# Mutating a minibinder against UPF0102 protein EDD53_1676

The target is UPF0102 protein EDD53_1676, from Roseobacteraceae.

Target sequence: MTSDRPWHPSITGDDRKARGSLAYLSGLAGENAVCAQYEARGYRLCETRWRGRAGEIDLIFEKSDMFIFVEVKTSQSLARAADSLSARQLGRICTSAQDYIAQTPQGTLADMRIDVALVDAKGAIEIIENASIL

Starting binder, 77 residues: SLSPQERLILQVRFIRFAYAMADRIPDRRRGRRMLEEFQRANREGRSFEEKIEVFRKYVGDDELLRRGIERLERLAQ

Backbone model:
């Protein structure tokens, strides 16, 4: 068997770019679809991947002086995405959310909510509102 | 009563259980309805005991799920 040159319309060309683009587009499509669901409910996107003192928050939305802090979990299935959730991470998100709120004009008078968005490999989304119960 | 950290840990257990249960329920439509009720209970700030009742409504006669629900109920006391 002889290896061919990269000149052929080979797997390394289209397949590598397609796989890289598909993985990137799948991740981006998942986050975009989560954003679209919140925006359809009248929430405005404020920040992505915002860093607080305790860690990064994936998505921050606002509506009527309510701030929604969203952790996005993506996996092969919704059950696997749910299984990847940890109380420690949600606790860090709560702390960073308080950092964000403190920087707003409303300050601690603003309402806040921590949500979890589960995304599977087919792009199905489930939103668990009030995931922290804090 | 539960500390804020204990409540957060228990909430994560409830979420994990809800989605594992939905995968195990043979009728996919029934599993989805259970998840919708669980999500509504979260939105409305319902108690852990009220969320247990959602699981009980859908569990049928599955022994593993029944034992899982009993474990969650004991933790929520």

All structures and binding outcomes here come from computed models of the complex, not from measurements.

## Binder helix 2 and the target strand

If you try Q39K in the binder's second helix, what outcome for binding would you anticipate? A large predicted improvement. Binder Gln39 only grazes target Glu126 and Ile127, whereas lysine lies against Glu126 and forms a salt bridge with it. That glutamate also gains a hydrogen bond from binder Tyr19, though it now sits near the like charge of binder Glu36. A positive side chain probably suits this acidic neighborhood. The candidate becomes the working design.

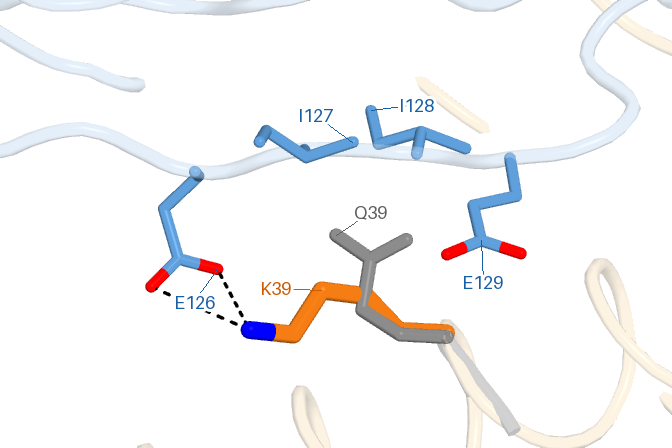
Q39K near target Glu126 and Ile128, with the old side chain gray, the new one orange and target residues blue. Each close-up shows one of several predicted models, with close polar atoms joined by dashes; some don't hold up in repeat predictions, and the text doesn't count them.

What is N42V, a turn further along, likely to do to binding? Likely enhance it. Both side chains rest on target Ile128, but nonpolar valine is plausibly the better partner for isoleucine. Binder Lys39 now reaches Ile128 too. These gains appear to outweigh losing the hydrogen bond from position 42's backbone to target Asn130, and the packing of binder Gln11 against target Ala131. N42V joins the working design.

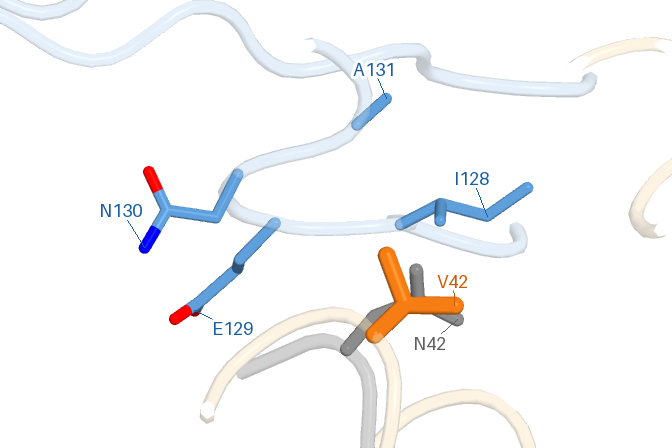
N42V beside target Ile128, Glu129, Asn130 and Ala131.

## The contact face of binder helix 1

Is binding gained or reduced with R16K? Neither; the prediction is about the same. Binder Arg16 leans on target Asp83 and hydrogen-bonds to the backbone of target Leu85. Lysine packs against both and bonds to both backbones, so one long, positive hydrogen-bond donor seems able to replace another. The working design keeps arginine.

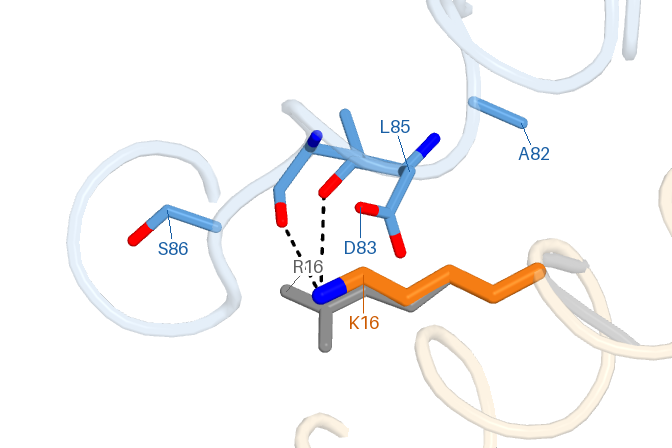
R16K with target Asp83 and Leu85.

Do L8P and Q11M together make this a weaker binder? Yes, it is predicted to be much weaker. Binder Leu8 touches target Ala87, Leu90 and Ser132, while proline keeps only Ala87. Binder Met11 trades glutamine's hydrogen bond to the backbone of target Ala131 for packing against Ala131 and Leu134, and binder Arg16 gains a bond to the target's Asp83 backbone. Proline, which tends to disrupt helices, is a natural suspect, but the pair does not reveal either mutation's share. Both are dropped.

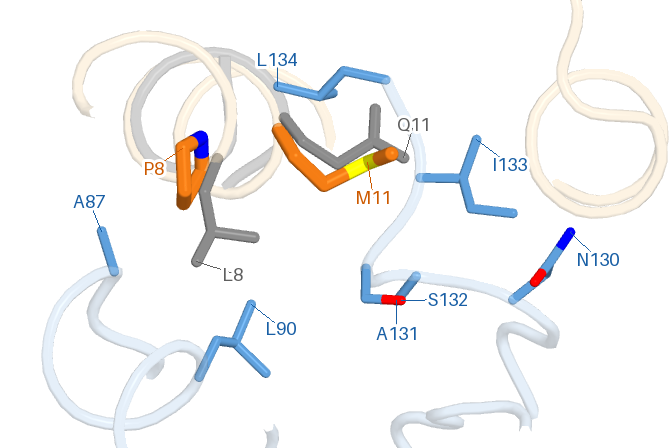
L8P and Q11M among target Ala87, Leu90, Ala131, Ser132 and Leu134.

Is the I15W candidate an improvement or a regression over the working design? A large regression in predicted binding. Binder Ile15 spans target Leu85 and Ile128; tryptophan holds only Ile128. Binder Gln11 picks up target Ile133, and binder Arg16 shifts its packing from target Asp83 to Leu85. Binder Tyr19 loses its bond to target Glu126, and binder Lys39 leaves Ile128. Such scattered changes suggest that the bulky ring does not fit and unsettles its neighbors. Ile15 stays.

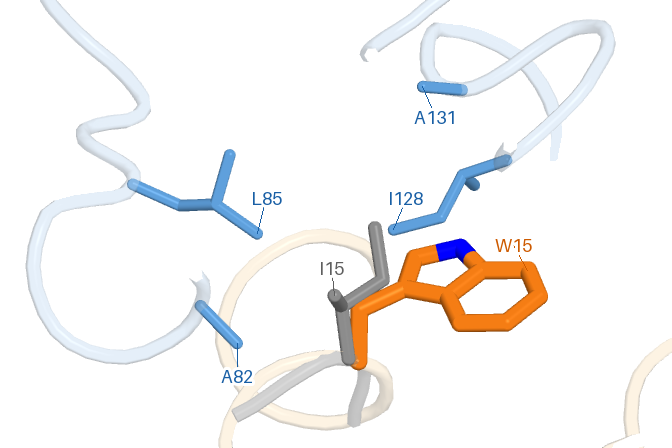
I15W with target Ala82, Leu85, Ile128 and Ala131.

What would you anticipate from Y19N, on the next turn of the helix? A steep decline in predicted binding. Binder Tyr19 covers target Leu78, Ala79, Ala82, Leu118, Glu126 and Ile128, and hydrogen-bonds to Glu126. The candidate cannot be placed reliably on the target, so its contacts are unknown. Small, polar asparagine presumably cannot fill this largely hydrophobic site, and tyrosine remains.

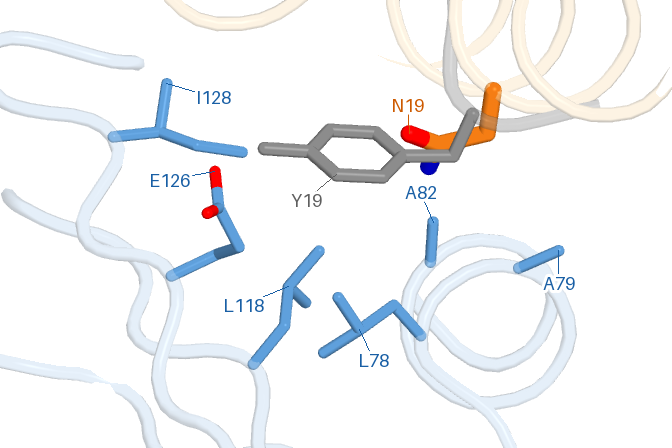
Y19N laid onto the earlier design's pose, amid target Leu78, Ala79, Ala82, Leu118, Glu126 and Ile128.

What is I15S likely to do to binding? Likely diminish it, and sharply. The modelled complex is too uncertain to show what serine touches. It probably lacks the nonpolar bulk that lets binder Ile15 bridge target Leu85 and Ile128. Together with the tryptophan result, this points to a need for a medium-sized hydrophobic side chain, and isoleucine is kept.

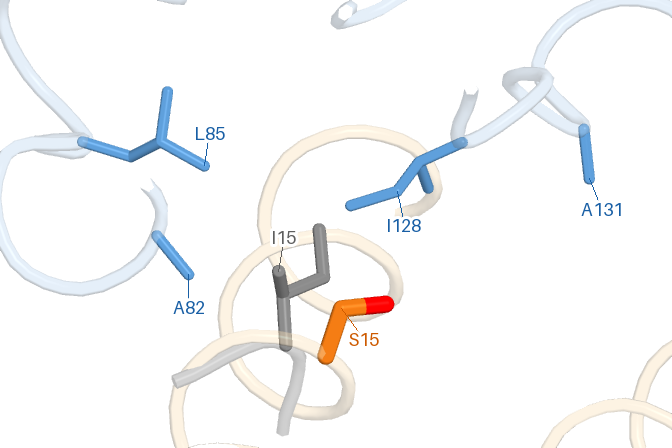
I15S near target Leu85 and Ile128.

## The edges of the interface

Is binding gained or reduced with D23E and L64H together? Gained, according to the prediction. In helix 1, binder Asp23 hardly reaches target Ala79. Glutamate, one carbon longer, settles against Ala79 and hydrogen-bonds to target Ser77. Binder position 64, in helix 4, has no consistent target contact as leucine or histidine. The added reach is the visible explanation, but neither mutation is tested alone, so the gain belongs to the pair. Both enter the working design.

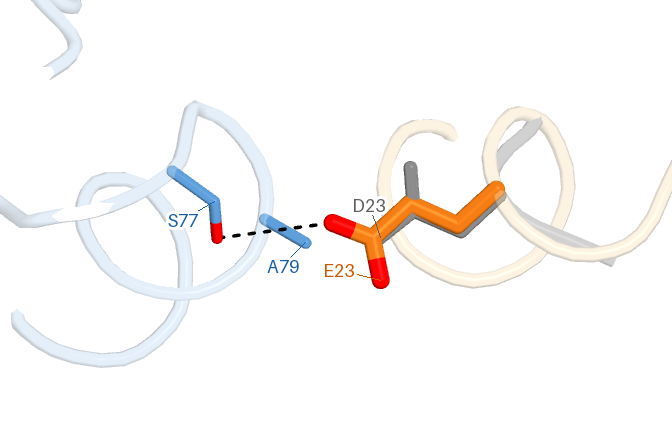
D23E beside target Ser77 and Ala79.

Does R43K, in helix 2, weaken the binder? No, predicted binding is essentially unchanged. Binder Arg43 lies along target Glu129, while its backbone hydrogen-bonds to target Asn130. Lysine preserves both interactions and adds a salt bridge to Glu129. The bridge brings no clear benefit, perhaps because pairing the charges only repays the cost of taking them from water. Arg43 stays.

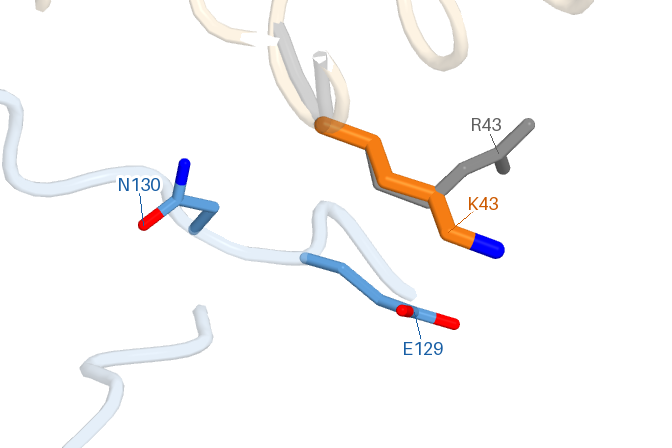
R43K with target Glu129 and Asn130.

Is the R43M candidate an improvement or a regression? Neither; its modelled binding is on par with the working design. Uncharged methionine keeps the packing against target Glu129 and the bond from its own backbone to target Asn130. Charge therefore seems dispensable at this binder position. The mutation is not carried forward.

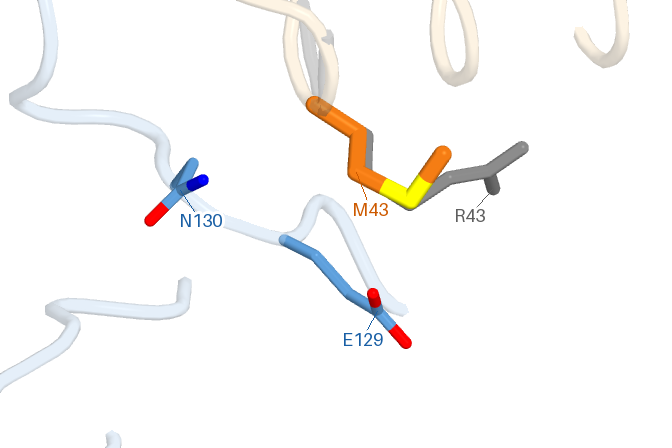
R43M next to target Glu129 and Asn130.

If you try R43P instead, what outcome would you expect? A large decline in predicted binding. Proline loses the contact with target Glu129 and the hydrogen bond to target Asn130, which it only brushes. Its ring restricts the backbone and removes the amide hydrogen, probably disturbing a geometry that arginine, lysine and methionine all support. It is discarded.

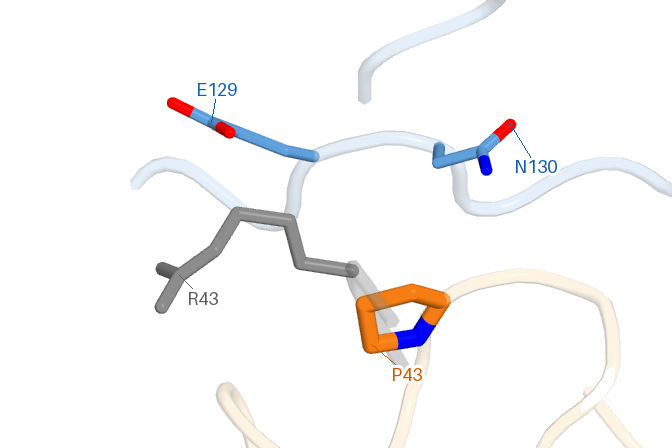
R43P shown with target Glu129 and Asn130.

What is R7L, early in helix 1, likely to do to binding? Likely nothing. Neither arginine nor leucine at binder position 7 holds a lasting contact with the target, so the new hydrophobic surface presumably has nothing to bury itself against. The working design is unchanged.

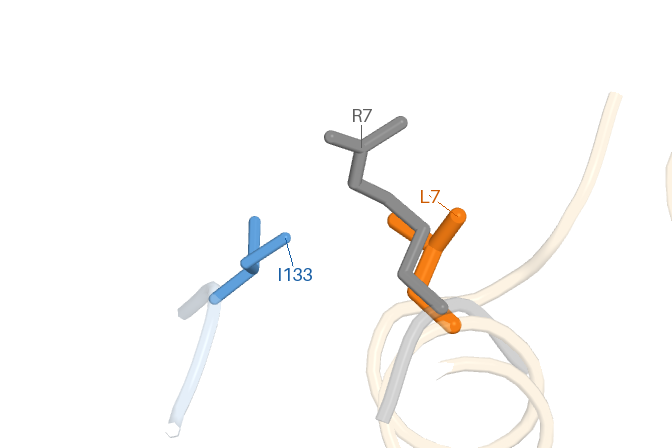
R7L with target Ile133.

Is binding gained or reduced with L8F and Q11F? Reduced, the model predicts. Binder Phe8 keeps target Ala87 and Leu90, loses Ser132 and adds Gly91 and Cys94. Binder Phe11 gives up the hydrogen bond to the target's Ala131 backbone and packs against target Leu90, Val116, Ile128, Ala131 and Leu134. The wider contact does not explain a decline. Crowding or the lost bond might, but neither mutation can be singled out, and neither is kept.

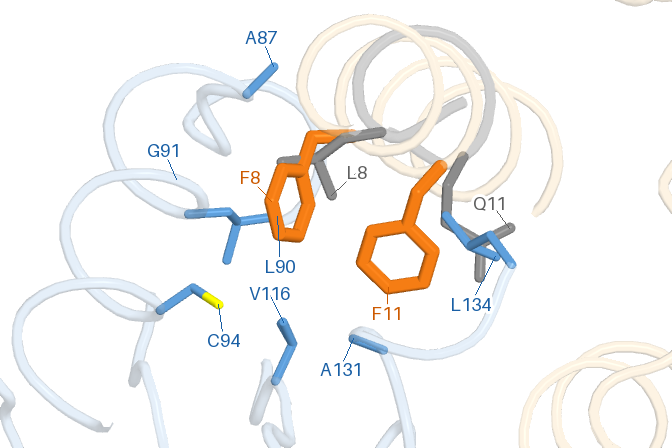
L8F and Q11F among target Leu90, Gly91, Cys94, Val116, Ala131 and Leu134.

## Around target Leu85 and Ile128

Do R16I and V42G make this a weaker binder? Yes, far weaker in the prediction. Binder Ile16 still touches target Asp83, but its side chain cannot hydrogen-bond to the target's Leu85 backbone. Binder Gly42, lacking a side chain, loses target Ile128 and only skims Glu129. Binder Lys39 also leaves Ile128, and the backbone of binder Arg43 loses its bond to target Asn130. With both helices losing contacts, either mutation could be responsible. The pair is set aside.

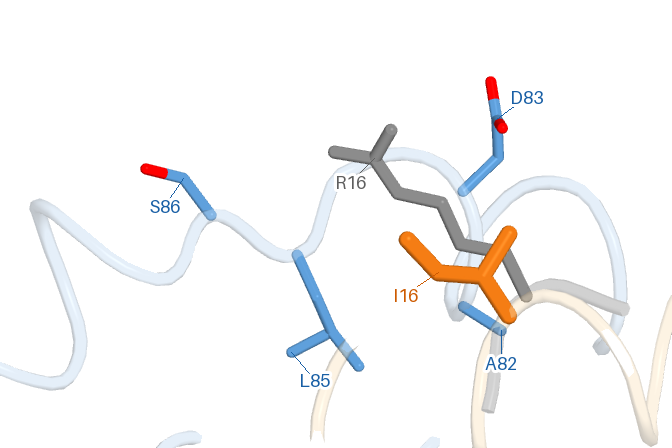
R16I near target Asp83 and Leu85.

Is the candidate with R16M and R43T an improvement or a regression? A large predicted regression. Binder Met16 keeps target Asp83 but loses the bond to the Leu85 backbone, and binder Val12 slips off target Ser86. Binder Thr43 retains arginine's contacts with target Glu129 and Asn130, adding a hydrogen bond to the Glu129 backbone. The contacts cast suspicion on position 16, although threonine is a poor helix former and could contribute. Neither mutation is adopted.

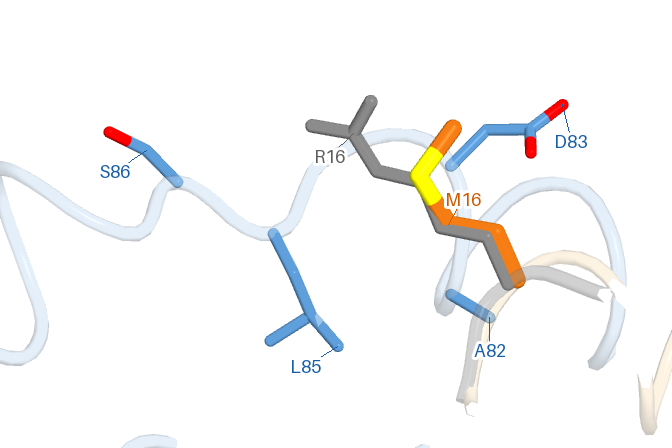
R16M with target Asp83, Leu85 and Ser86.

What outcome would you anticipate from Y19F? Essentially no change in predicted binding. Removing the hydroxyl from binder Tyr19 removes its hydrogen bond to target Glu126, but the ring still covers the same target residues. This suggests that the ring's packing supplies most of the position's value. The working design keeps tyrosine.

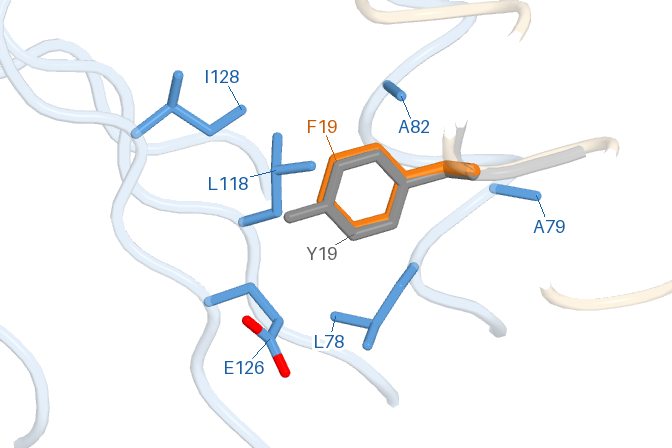
Y19F amid target Leu78, Ala79, Ala82, Leu118, Glu126 and Ile128.

And what is Y19L likely to do to binding? Likely diminish it. Binder Leu19 holds target Leu78, Ala79, Ala82 and Leu118 but no longer reaches Glu126 or Ile128. Target Glu126 instead forms a salt bridge with binder Arg32 and touches binder Leu35, while binder Glu23 loses its bond to target Ser77. Leucine costs less than asparagine does, suggesting that hydrophobicity does part of the job and an aromatic ring's breadth does the rest. Tyr19 stays.

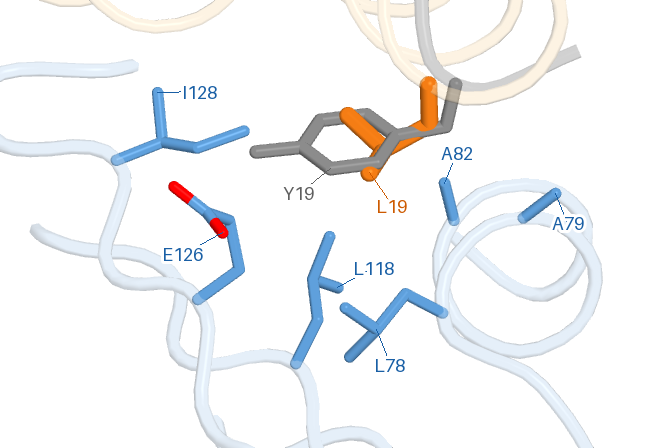
Y19L with target Leu78, Ala82, Leu118, Glu126 and Ile128.

Is binding gained or reduced with R16N? Greatly reduced, by prediction. Binder Asn16 makes only glancing contact with target Ala82, Asp83 and Leu85, losing arginine's packing and its hydrogen bond. Asparagine can donate such a bond but is probably too short to deliver it here. It also lacks the positive charge shared by arginine and lysine, so reach and charge may both matter. Arg16 is retained.

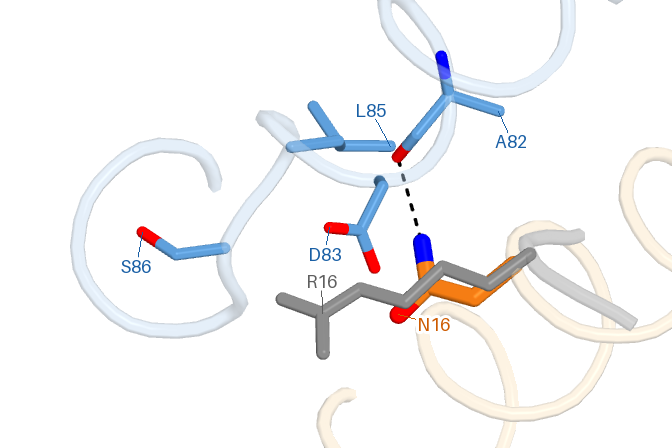
R16N beside target Ala82, Asp83 and Leu85.

## The whole interface

The best design carries Q39K, N42V, D23E and L64H. Its interface is modelled with confidence, and its predicted binding is far better than that of the starting binder.

Final sequence: SLSPQERLILQVRFIRFAYAMAERIPDRRRGRRMLEEFKRAVREGRSFEEKIEVFRKYVGDDEHLRRGIERLERLAQ

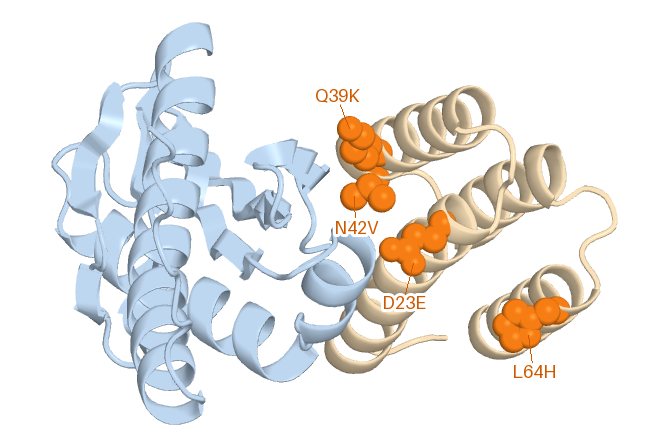
The final complex, with the target pale blue, the binder pale orange and side chains that differ from the start as orange spheres.

The predictions favor a hydrophobic face on binder helix 1, with medium-sized Ile15 spanning target Leu85 and Ile128, and tyrosine or phenylalanine at position 19 covering the patch from target Leu78 to Ile128. Binder Leu8, Ile9 and Val12 extend this face around target Ala87, though none is mutated alone. At binder position 16, the models prefer arginine or lysine, long positive donors that reach the target's Leu85 backbone. Binder Glu23, reaching target Ser77, is favored as part of a pair with binder His64.

On binder helix 2, the predictions favor lysine at 39 opposite target Glu126 and nonpolar valine at 42 against target Ile128. Binder position 43 accepts arginine, lysine or methionine, each preserving its backbone bond to target Asn130.

In the binder, the models argue against proline at 43, a very bulky or small polar residue at 15, a short neutral one at 16, and loss of the ring at 19. With less certainty, because the mutations come in pairs, they also discourage nonpolar residues at 11 and 16, proline or phenylalanine at 8, glycine at 42 and threonine at 43.